# Minibinder replacements against a Leuconostoc CHAP domain

Target, a CHAP domain-containing protein from Leuconostoc: TATNGTEMTQNTDNTTNNSNGCSTNVAQGMGTSGAPVKEIPSAYKGKIKDTNFTATSSSNTYPFGQCTWYTYNRVQELGTPVENGLGNGADWGANAKARGYKTDTKPHVGWAVSFSQGADGAEPTYGHVAVVEAISDDKTHFLVSECNVVASGTGTVSFRELTAGQGVTFIQGK

Starting design, a 75-residue minibinder: KKFSIEELEEMIKKAQEFLDKGDATDEDYKKIEKEFAEMGIEMANNNKILTPEEMLEEMRGYHKNLQLMLEKAKQ

Predicted starting complex, target first:
């Protein structure tokens, strides 16, 4: 049965068709356990000002529907773009740092987050990247927006709550 | 980089030719990766071994995005 304050995940078929460049098997249990959802969870609705999650850029050269493609678009919409060519989701942290982006091990609203191979349940070959949309009031969790998690390859935006885990890198766009 | 309509059309053509072949090999993928890089697009999976199905899926993603870029460039 469900317990107070705890989301119970009962479905082992949350993943959809995988696509290259981003892990679709990162969806649940990644440091914490919000299942991915297609709408901003109610606890976070008042914390997110810009809700134009489907904005796109004519400068974006990442492949459509991948976590990298989404993250490029979203941080540009938020006013702090990143460059093309940062690699697979797992590569963004190291590549961004090497290219002079500010990085951190703690979440910041509007920053990208890169999950290295295997970190917090990330797929070991490709990893993942997403955008920090909000931080919980007690600062123990953060909400991300992402693609290629629900309905892989289709450009569907979804949200999930995570704890600040080991093996991830937060990247401030410039 | 802002791409011209002509550049986008050339990249779309190359992506479509790769997809039309359908039996992708490592050599085919490395060739199109080099062609994309010469036009200013760095593909994400350049140091991983991909199955043919993975190659086609990646290329569908690039092809689709290029089409969206072309549509926006024409507005």
């Amino acid at each position: 049965t469900a317990t107070n304050g705890t989301e119970m995940t009962q479905n082992t078929d949350n993943t959809t068709n995988n696509s290259n460049g981003c892990s679709t098997n990162v969806a649940q249990g990644m440091g914490t356990s919000g299942a991915p959802v297609k709408e901003i969870p109610s606890a976070y609705k008042g914390k997110i000002k810009d809700t134009n999650f489907t904005a796109t850029s004519s400068s974006n050269t990442y492949p459509f529907g991948q976590c990298t493609w989404y993250t490029y678009n979203r941080v540009q919409e938020l006013g702090t773009p990143v460059e093309n060519g940062l690699g697979n989701g797992a590569d963004w942290g190291a590549n961004a740092k090497a290219r002079g982006y500010k990085t951190d091990t703690k979440p910041h609203v509007g920053w990208a987050v890169s999950f290295s191979q295997g970190a917090d349940g990330a797929e070991p070959t490709y990893g993942h990247v997403a955008v920090v949309e909000a931080i919980s009031d007690d600062k123990t969790h953060f909400l991300v927006s992402e693609c290629n998690v629900v309905a892989s390859g289709t450009g569907t935006v979804s949200f999930r709550e995570l704890t600040a885990g080991q093996g991830v890198t937060f990247i401030q766009g410039k | 980089k802002k791409f011209s309509i002509e550049e986008l059309e050339e990249m779309i053509k190359k992506a479509q030719e790769f997809l039309d072949k359908g039996d992708a090999t490592d050599e085919d993928y490395k060739k199109i990766e080099k062609e994309f890089a010469e036009m200013g697009i760095e593909m994400a999976n350049n140091n991983k071994i991909l199955t043919p199905e993975e190659m086609l899926e990646e290329m569908r993603g690039y092809h689709k995005n290029l089409q969206l870029m072309l549509e926006k460039a024409k507005q």

The site on the target is almost entirely loop, with only Trp69 in a helix. It includes a polar patch around Asn20, the stretch from Thr56 to Phe64, and a region containing Gly85, Gly87, Asn88 and Tyr126.

The binder's third helix follows the Thr56 to Phe64 stretch, with Gly61 forming a backbone-to-backbone hydrogen bond to target Phe64. From the binder's loops, Phe3 and Ile41 rest on target Thr61, Asn45 hydrogen-bonds to target Asn88, and Lys48 lies against target Tyr126.

All structures and binding outcomes here are computational estimates, and none has been measured. Each candidate is built from and compared with the baseline, the best design up to that point. Replacements always refer to the binder.

## Phe3Leu + Tyr62Ala

This candidate underperforms the starting design in silico by a wide margin. Binder Phe3 normally rests on target Thr61, while binder Tyr62, in the third helix, lies against target Tyr62 and Pro63. The candidate has no reliable docked structure, so its contacts are unknown. Removing two aromatic rings plausibly leaves this stretch poorly covered, but the pair cannot show which loss matters more.

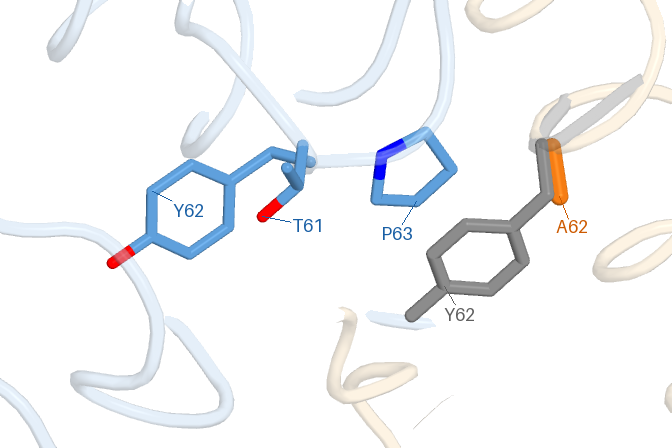
Tyr62Ala overlaid on the baseline pose near target Thr61, Tyr62 and Pro63, with the old side chain gray, the new one orange and target residues blue. The close-ups each come from a single predicted structure, whose polar contacts are dashed; some don't hold up in repeat predictions, and the text doesn't count them.

## Glu57Ser + Asn65Leu

Together these third-helix replacements are predicted to destabilize the complex severely. Binder Glu57 only grazes target Asn20. Binder Asn65 is much more involved, hydrogen-bonding to target Trp69 and the backbone of target Asn60 and Tyr62, and packing against target Phe64 and Trp69. No dependable pose emerges. Leucine is close to asparagine in size but its side chain cannot hydrogen-bond, making it the likelier cause, although it is not tested alone.

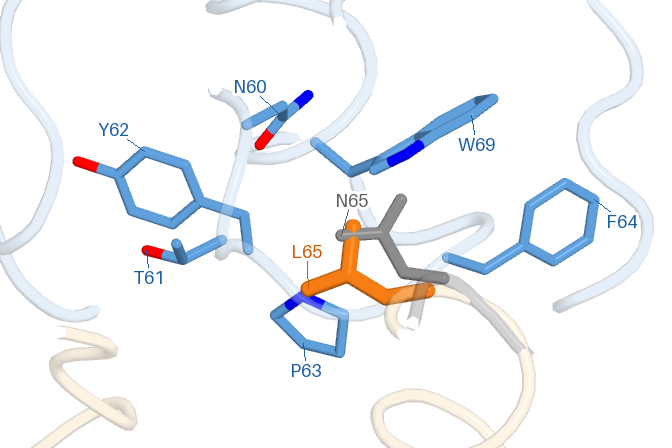
Asn65Leu overlaid on the baseline pose among target Asn60, Tyr62, Phe64 and Trp69.

## Met55Tyr + Asn65Phe

The pair is computed to be highly unfavorable, and the binder cannot be placed with confidence. Binder Met55, in the third helix, has no consistent contact with the target. At position 65, phenylalanine might seem suited to the nearby target aromatics, but it adds bulk and gives up the amide's hydrogen bonds. That could explain the result, as could an effect of Met55Tyr on the binder's fold.

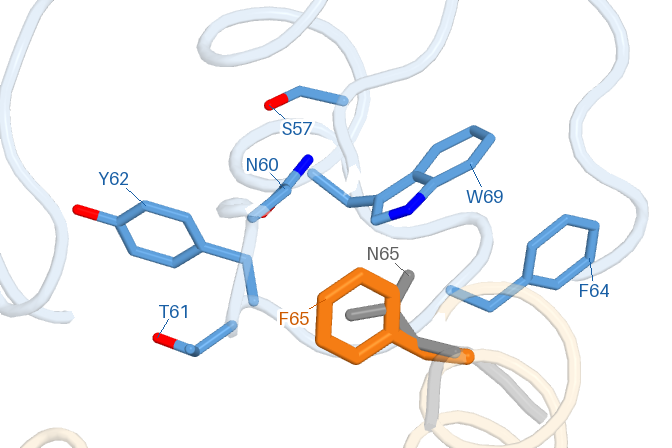
Asn65Phe overlaid on the baseline pose near target Asn60, Tyr62, Phe64 and Trp69.

## Lys64Asn

On its own, Lys64Asn strongly underperforms in silico. Binder Lys64 extends from the third helix to lie against target Phe64, and the candidate yields no trustworthy pose. Lysine offers an aromatic ring both a long hydrocarbon stem and a positive charge. Asparagine offers neither and is less inclined to form a helix, any of which may contribute.

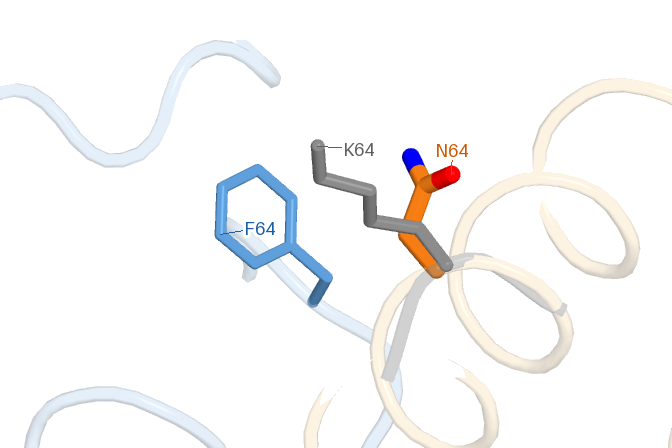
Lys64Asn overlaid on the baseline pose beside target Phe64.

## Phe3Met

A large destabilization of the complex is predicted for Phe3Met, whose binding geometry is left unresolved. Methionine keeps this loop position hydrophobic, but replaces the flat, rigid ring on target Thr61 with a flexible chain. The inference is that side-chain shape matters here and hydrophobicity alone is insufficient.

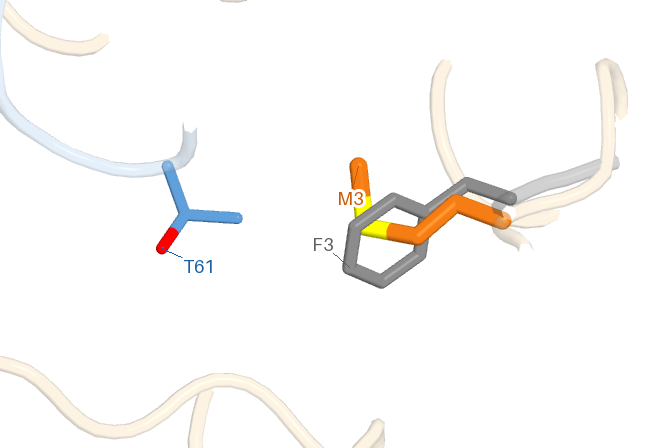
Phe3Met overlaid on the baseline pose beside target Thr61.

## Lys48Asp

This charge reversal is computed to be very unfavorable. In the baseline, binder Lys48 reaches from a loop to target Tyr126, whereas the candidate has no credible docked arrangement. Aspartate is short and negative, so it is probably a poor substitute against an aromatic ring. Length and charge change together, and their effects cannot be separated.

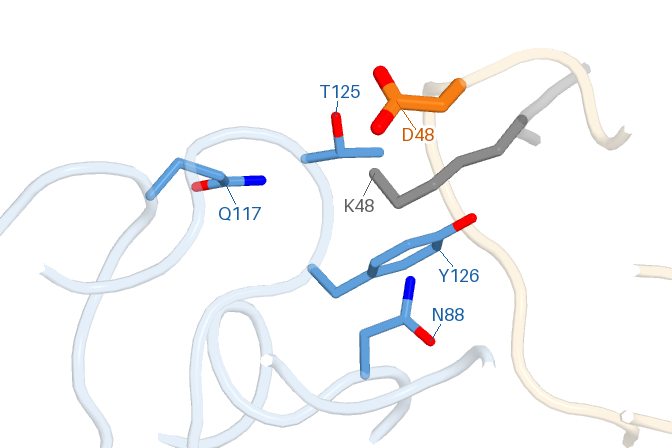
Lys48Asp overlaid on the baseline pose near target Asn88, Gln117, Thr125 and Tyr126.

## Lys64Phe + Lys72Met

In silico, this candidate underperforms heavily and does not settle into a reliable pose. Both lysines belong to the binder's third helix: Lys64 lies against target Phe64, and Lys72 contacts target Ser58 and hydrogen-bonds to the backbone of target Thr56. The new side chains remove two positive charges and the donor for that bond. Added hydrophobicity apparently does not compensate, though neither replacement can be blamed individually.

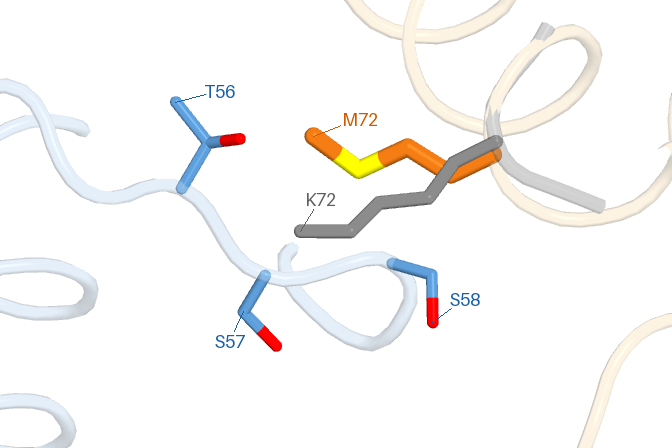
Lys72Met overlaid on the baseline pose near target Thr56, Ser57 and Ser58.

## Lys48His + Tyr62Val

The complex is predicted to be greatly destabilized by this combination, and no new contacts can be assigned. Histidine has less reach than binder Lys48 toward target Tyr126 and is mostly uncharged. Valine is much smaller than binder Tyr62, which covers target Tyr62 and Pro63, and its branching suits a helix poorly. Either could be responsible. The starting design is still the baseline.

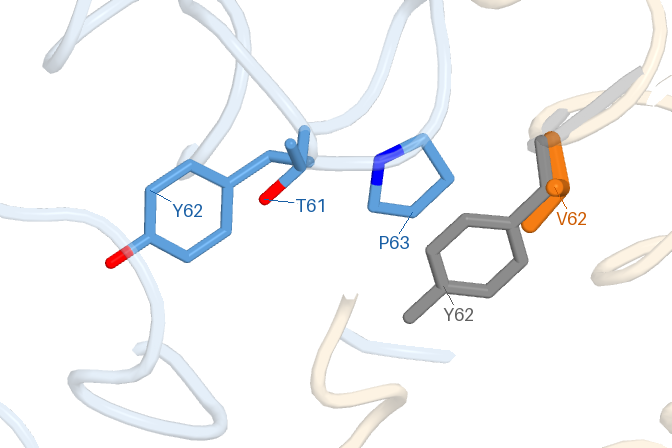
Tyr62Val overlaid on the baseline pose near target Thr61, Tyr62 and Pro63.

## Glu57Asn

Glu57Asn outperforms the starting design in silico and becomes the baseline. Where binder Glu57 just brushes target Asn20, the asparagine lightly touches both Ser19 and Asn20 of the target. Elsewhere, binder Tyr62 loses its contact with target Tyr62. A shorter, neutral amide may sit more comfortably by this uncharged polar loop, but such faint contacts do not fully explain the gain.

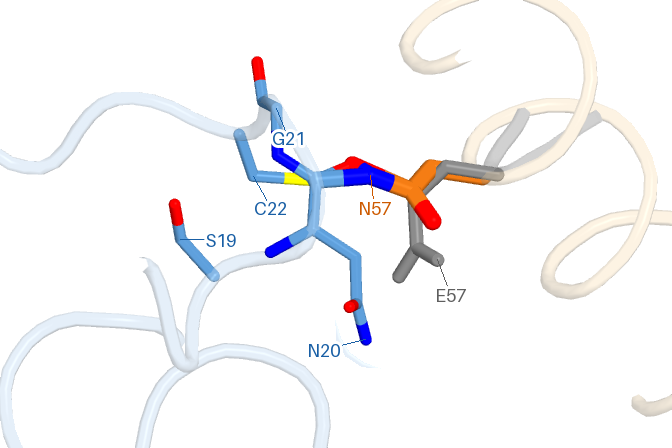
Glu57Asn near target Ser19, Asn20, Gly21 and Cys22.

## Met69Leu

Added to Glu57Asn, Met69Leu is predicted to stabilize the complex, and it is carried forward. Both side chains pack against target Ser58 from the third helix, and binder Lys72 loses its hydrogen bond to the backbone of target Thr56. The contacts therefore offer no clear reason for the improvement. Leucine has fewer rotatable bonds than methionine and may provide similar packing with less loss of freedom.

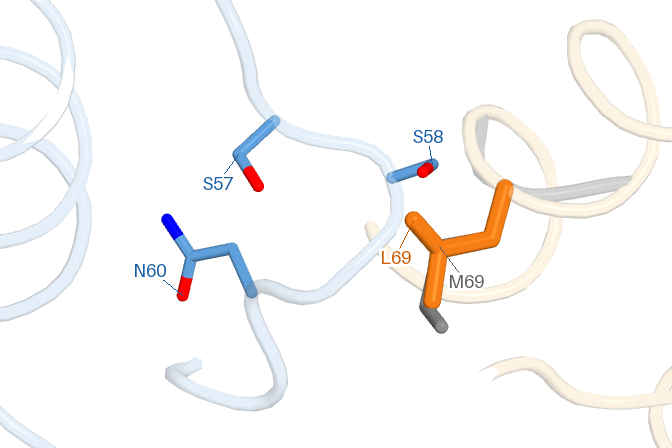
Met69Leu near target Ser57, Ser58 and Asn60, with the previous binder overlaid on the new pose.

## Asn47Pro + Met59Ile

This pair is computed to be favorable and joins Glu57Asn and Met69Leu in the baseline. Binder Asn47 has no lasting target contact, but proline at this loop position packs against target Thr125 and Tyr126. Position 59, in the third helix, makes no stable contact as either methionine or isoleucine.

The pose also moves. Binder Asn46 now packs against and hydrogen-bonds to target Tyr126, and binder Asn45 exchanges its earlier hydrogen bond to target Asn88 for one involving backbone. Proline restricts a loop's conformations and often packs well on aromatic rings, so it may organize this region. Met59Ile could also act through the binder's fold, and the credit belongs to the pair.

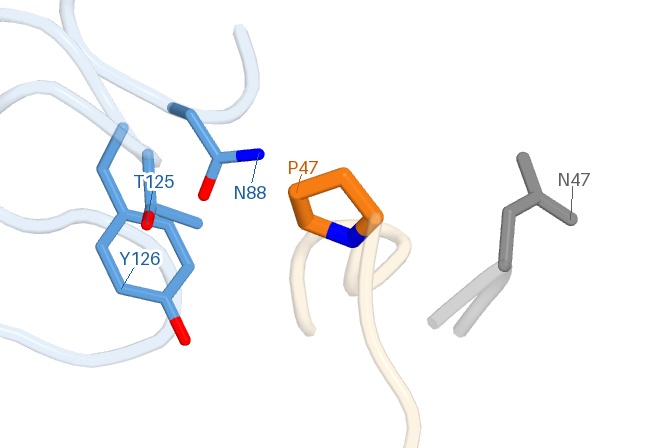
Asn47Pro near target Asn88, Thr125 and Tyr126, with the previous binder overlaid on the new pose.

## Asn65Met

Asn65Met is predicted to destabilize the complex sharply, leaving no well-defined pose. In the baseline, binder Asn65 still touches target Phe64 and hydrogen-bonds to target Trp69 and the backbone of target Asn60 and Tyr62. Methionine is flexible enough to adapt to many spaces but cannot reproduce these bonds. As an isolated change, it supports the idea that the earlier leucine and phenylalanine candidates suffer from losing the amide.

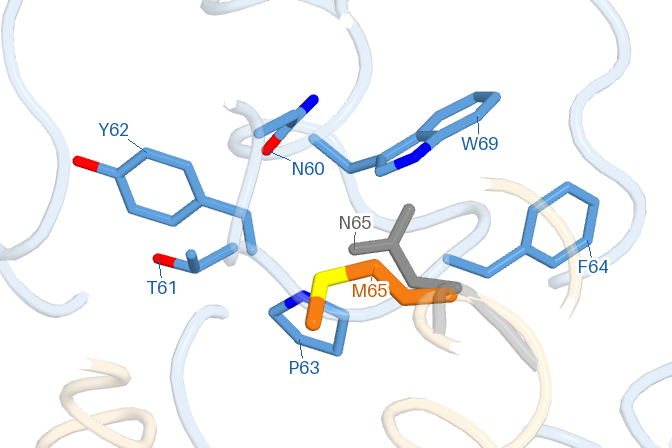
Asn65Met overlaid on the baseline pose among target Asn60, Tyr62, Phe64 and Trp69.

## Lys64Leu

The computed effect of Lys64Leu is strongly unfavorable, even though leucine keeps the contact with target Phe64. Farther away, binder Asn46 loses its hydrogen bond to target Tyr126. Binder Glu58 gives up its contact with target Asn18 and its hydrogen bond to the backbone of Ser19, instead packing on target Asn20 and bonding to its backbone.

Simply touching Phe64 seems insufficient. Taken with the asparagine and phenylalanine candidates, this suggests a need for lysine's length or charge, although the distant changes have no obvious cause.

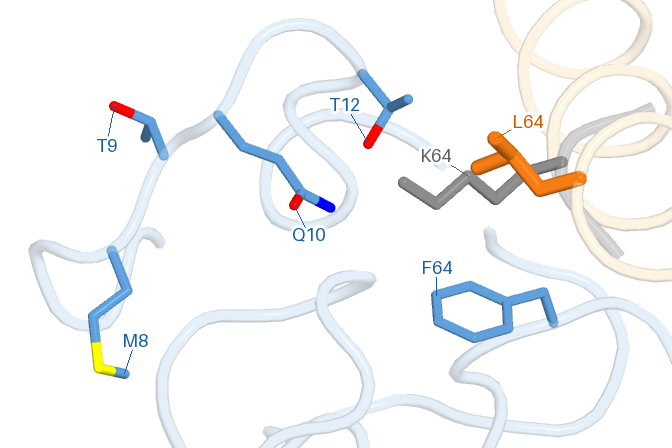
Lys64Leu near target Met8, Thr9, Gln10, Thr12 and Phe64.

## Leu68Val

Leu68Val performs about the same as the baseline in silico and is not adopted. Binder Leu68 packs against target Phe64 from the third helix, and valine keeps that contact while also touching target Thr56. This position appears to tolerate a smaller aliphatic side chain, with no evident benefit from the extra contact.

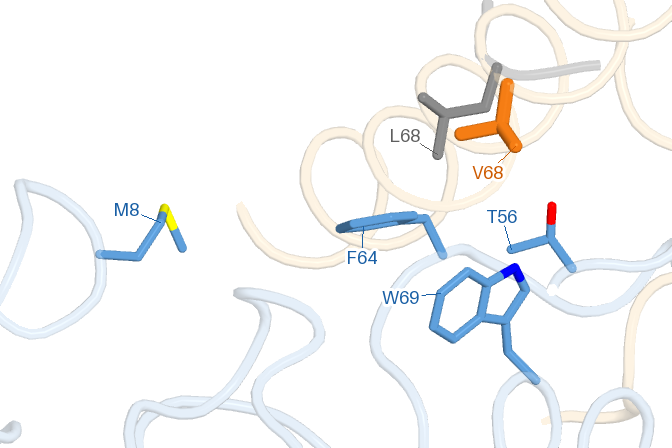
Leu68Val near target Met8, Thr56, Phe64 and Trp69.

## Tyr62Leu

With Tyr62Leu, the design falls far short of the baseline in silico. Binder Tyr62 at this stage packs on target Pro63 and hydrogen-bonds to target Asn20, and leucine retains only the packing. The binder shifts, and its Asn46 and Pro47 lose their contacts with target Tyr126. Tyrosine's ring and hydroxyl may together hold the binder's orientation, which would also fit the alanine and valine candidates.

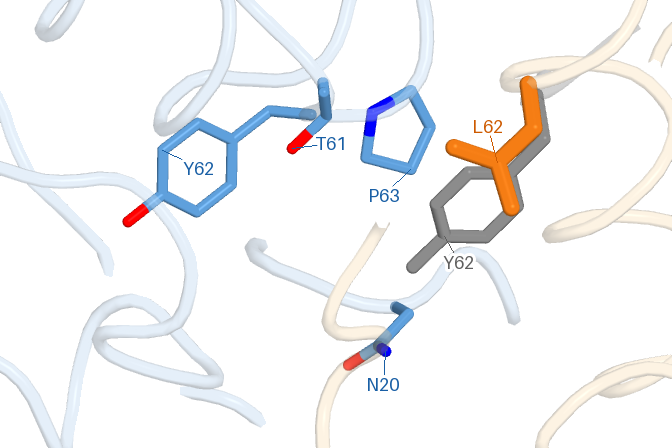
Tyr62Leu near target Asn20, Thr61, Tyr62 and Pro63.

## Phe3Ser

Serine at binder position 3 is computed to be highly unfavorable. The packing of Phe3 on target Thr61 disappears, and serine finds no regular partner. The pose changes, and binder Glu58 loses its contacts with target Asn18 and Ser19, including the hydrogen bond. Alongside the methionine and leucine candidates, this suggests that the ring helps seat the binder as a whole.

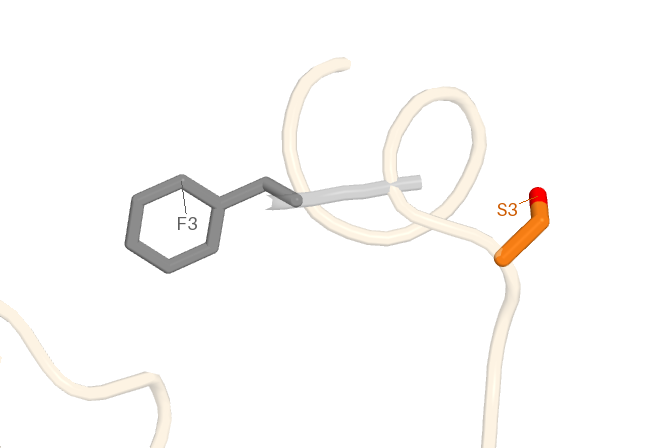
Phe3Ser with the previous binder overlaid on the new pose, where no target residue is close enough to be drawn.

## Glu71Ala

Glu71Ala is predicted to leave the stability of the complex essentially unchanged, so the baseline stays. Neither side chain makes a persistent target contact from this third-helix position, though binder Glu58 stops packing on target Ser19. Alanine suits a helix and removes no direct interaction, which probably explains the tolerance.

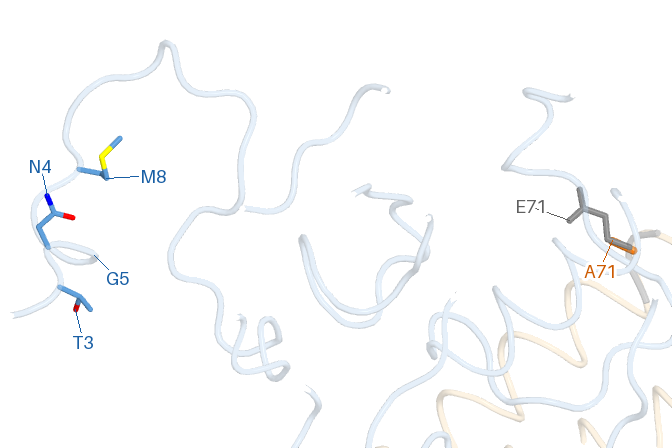
Glu71Ala near target Thr3, Asn4, Gly5 and Met8.

## Asn65Ile

Asn65Ile underperforms drastically in silico, with no convincing placement on the target. Isoleucine's branched hydrocarbon cannot replace the hydrogen bonds from binder Asn65 to target Asn60, Tyr62 and Trp69. Hydrophobic side chains of several shapes give the same outcome here, pointing to a requirement for polar bonding.

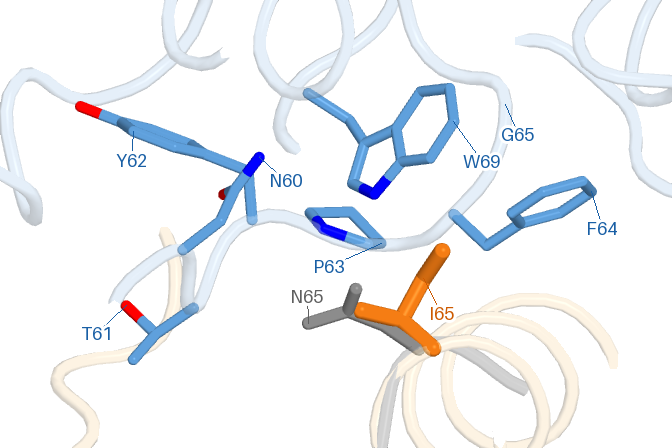
Asn65Ile overlaid on the baseline pose among target Asn60, Tyr62, Phe64 and Trp69.

## The resulting design

The best design carries Asn47Pro + Glu57Asn + Met59Ile + Met69Leu. It outperforms the starting design in silico by a large margin, and its interface is predicted with confidence.

Final sequence: KKFSIEELEEMIKKAQEFLDKGDATDEDYKKIEKEFAEMGIEMANNPKILTPEEMLNEIRGYHKNLQLLLEKAKQ

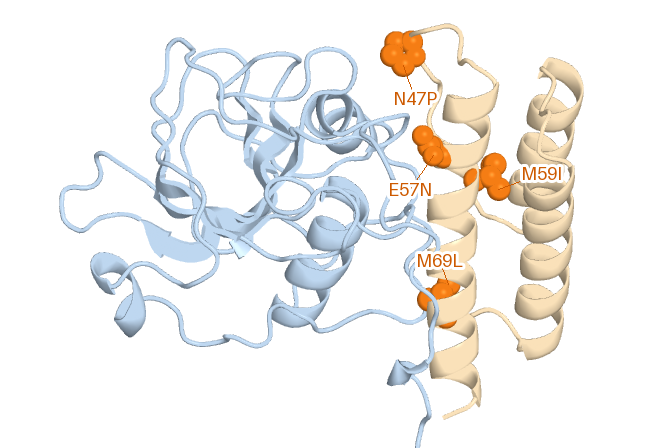
The whole final complex, with the target pale blue, the binder pale orange and the side chains that differ from the start shown as orange spheres.

## What this target wants from a binder

The predictions favor an interface centered on the target's Asn60 to Phe64 loop and Trp69. Binder Asn65 supplies a compact amide for hydrogen bonds there, while Gly61, never varied, pairs with the backbone of target Phe64. Around them, the preferred side chains are an aromatic Phe3 on target Thr61, Tyr62 spanning target Pro63 and Asn20, and a long, positive Lys64 against target Phe64.

Toward the edges, the predictions favor a neutral amide at binder position 57 and leucine at 69, against target Ser58. They also favor Pro47, tested only with Ile59, in a loop where Asn46, Pro47 and Lys48 meet target Thr125 and Tyr126. Binder position 68 accepts leucine or valine, and 71 accepts glutamate or alanine.

The changes computed to be most harmful are hydrophobic replacements of binder Asn65, loss of the ring at Phe3 or Tyr62, asparagine or leucine in place of Lys64, and aspartate in place of Lys48. The predicted gains come from adjusting the margins while leaving those side chains intact.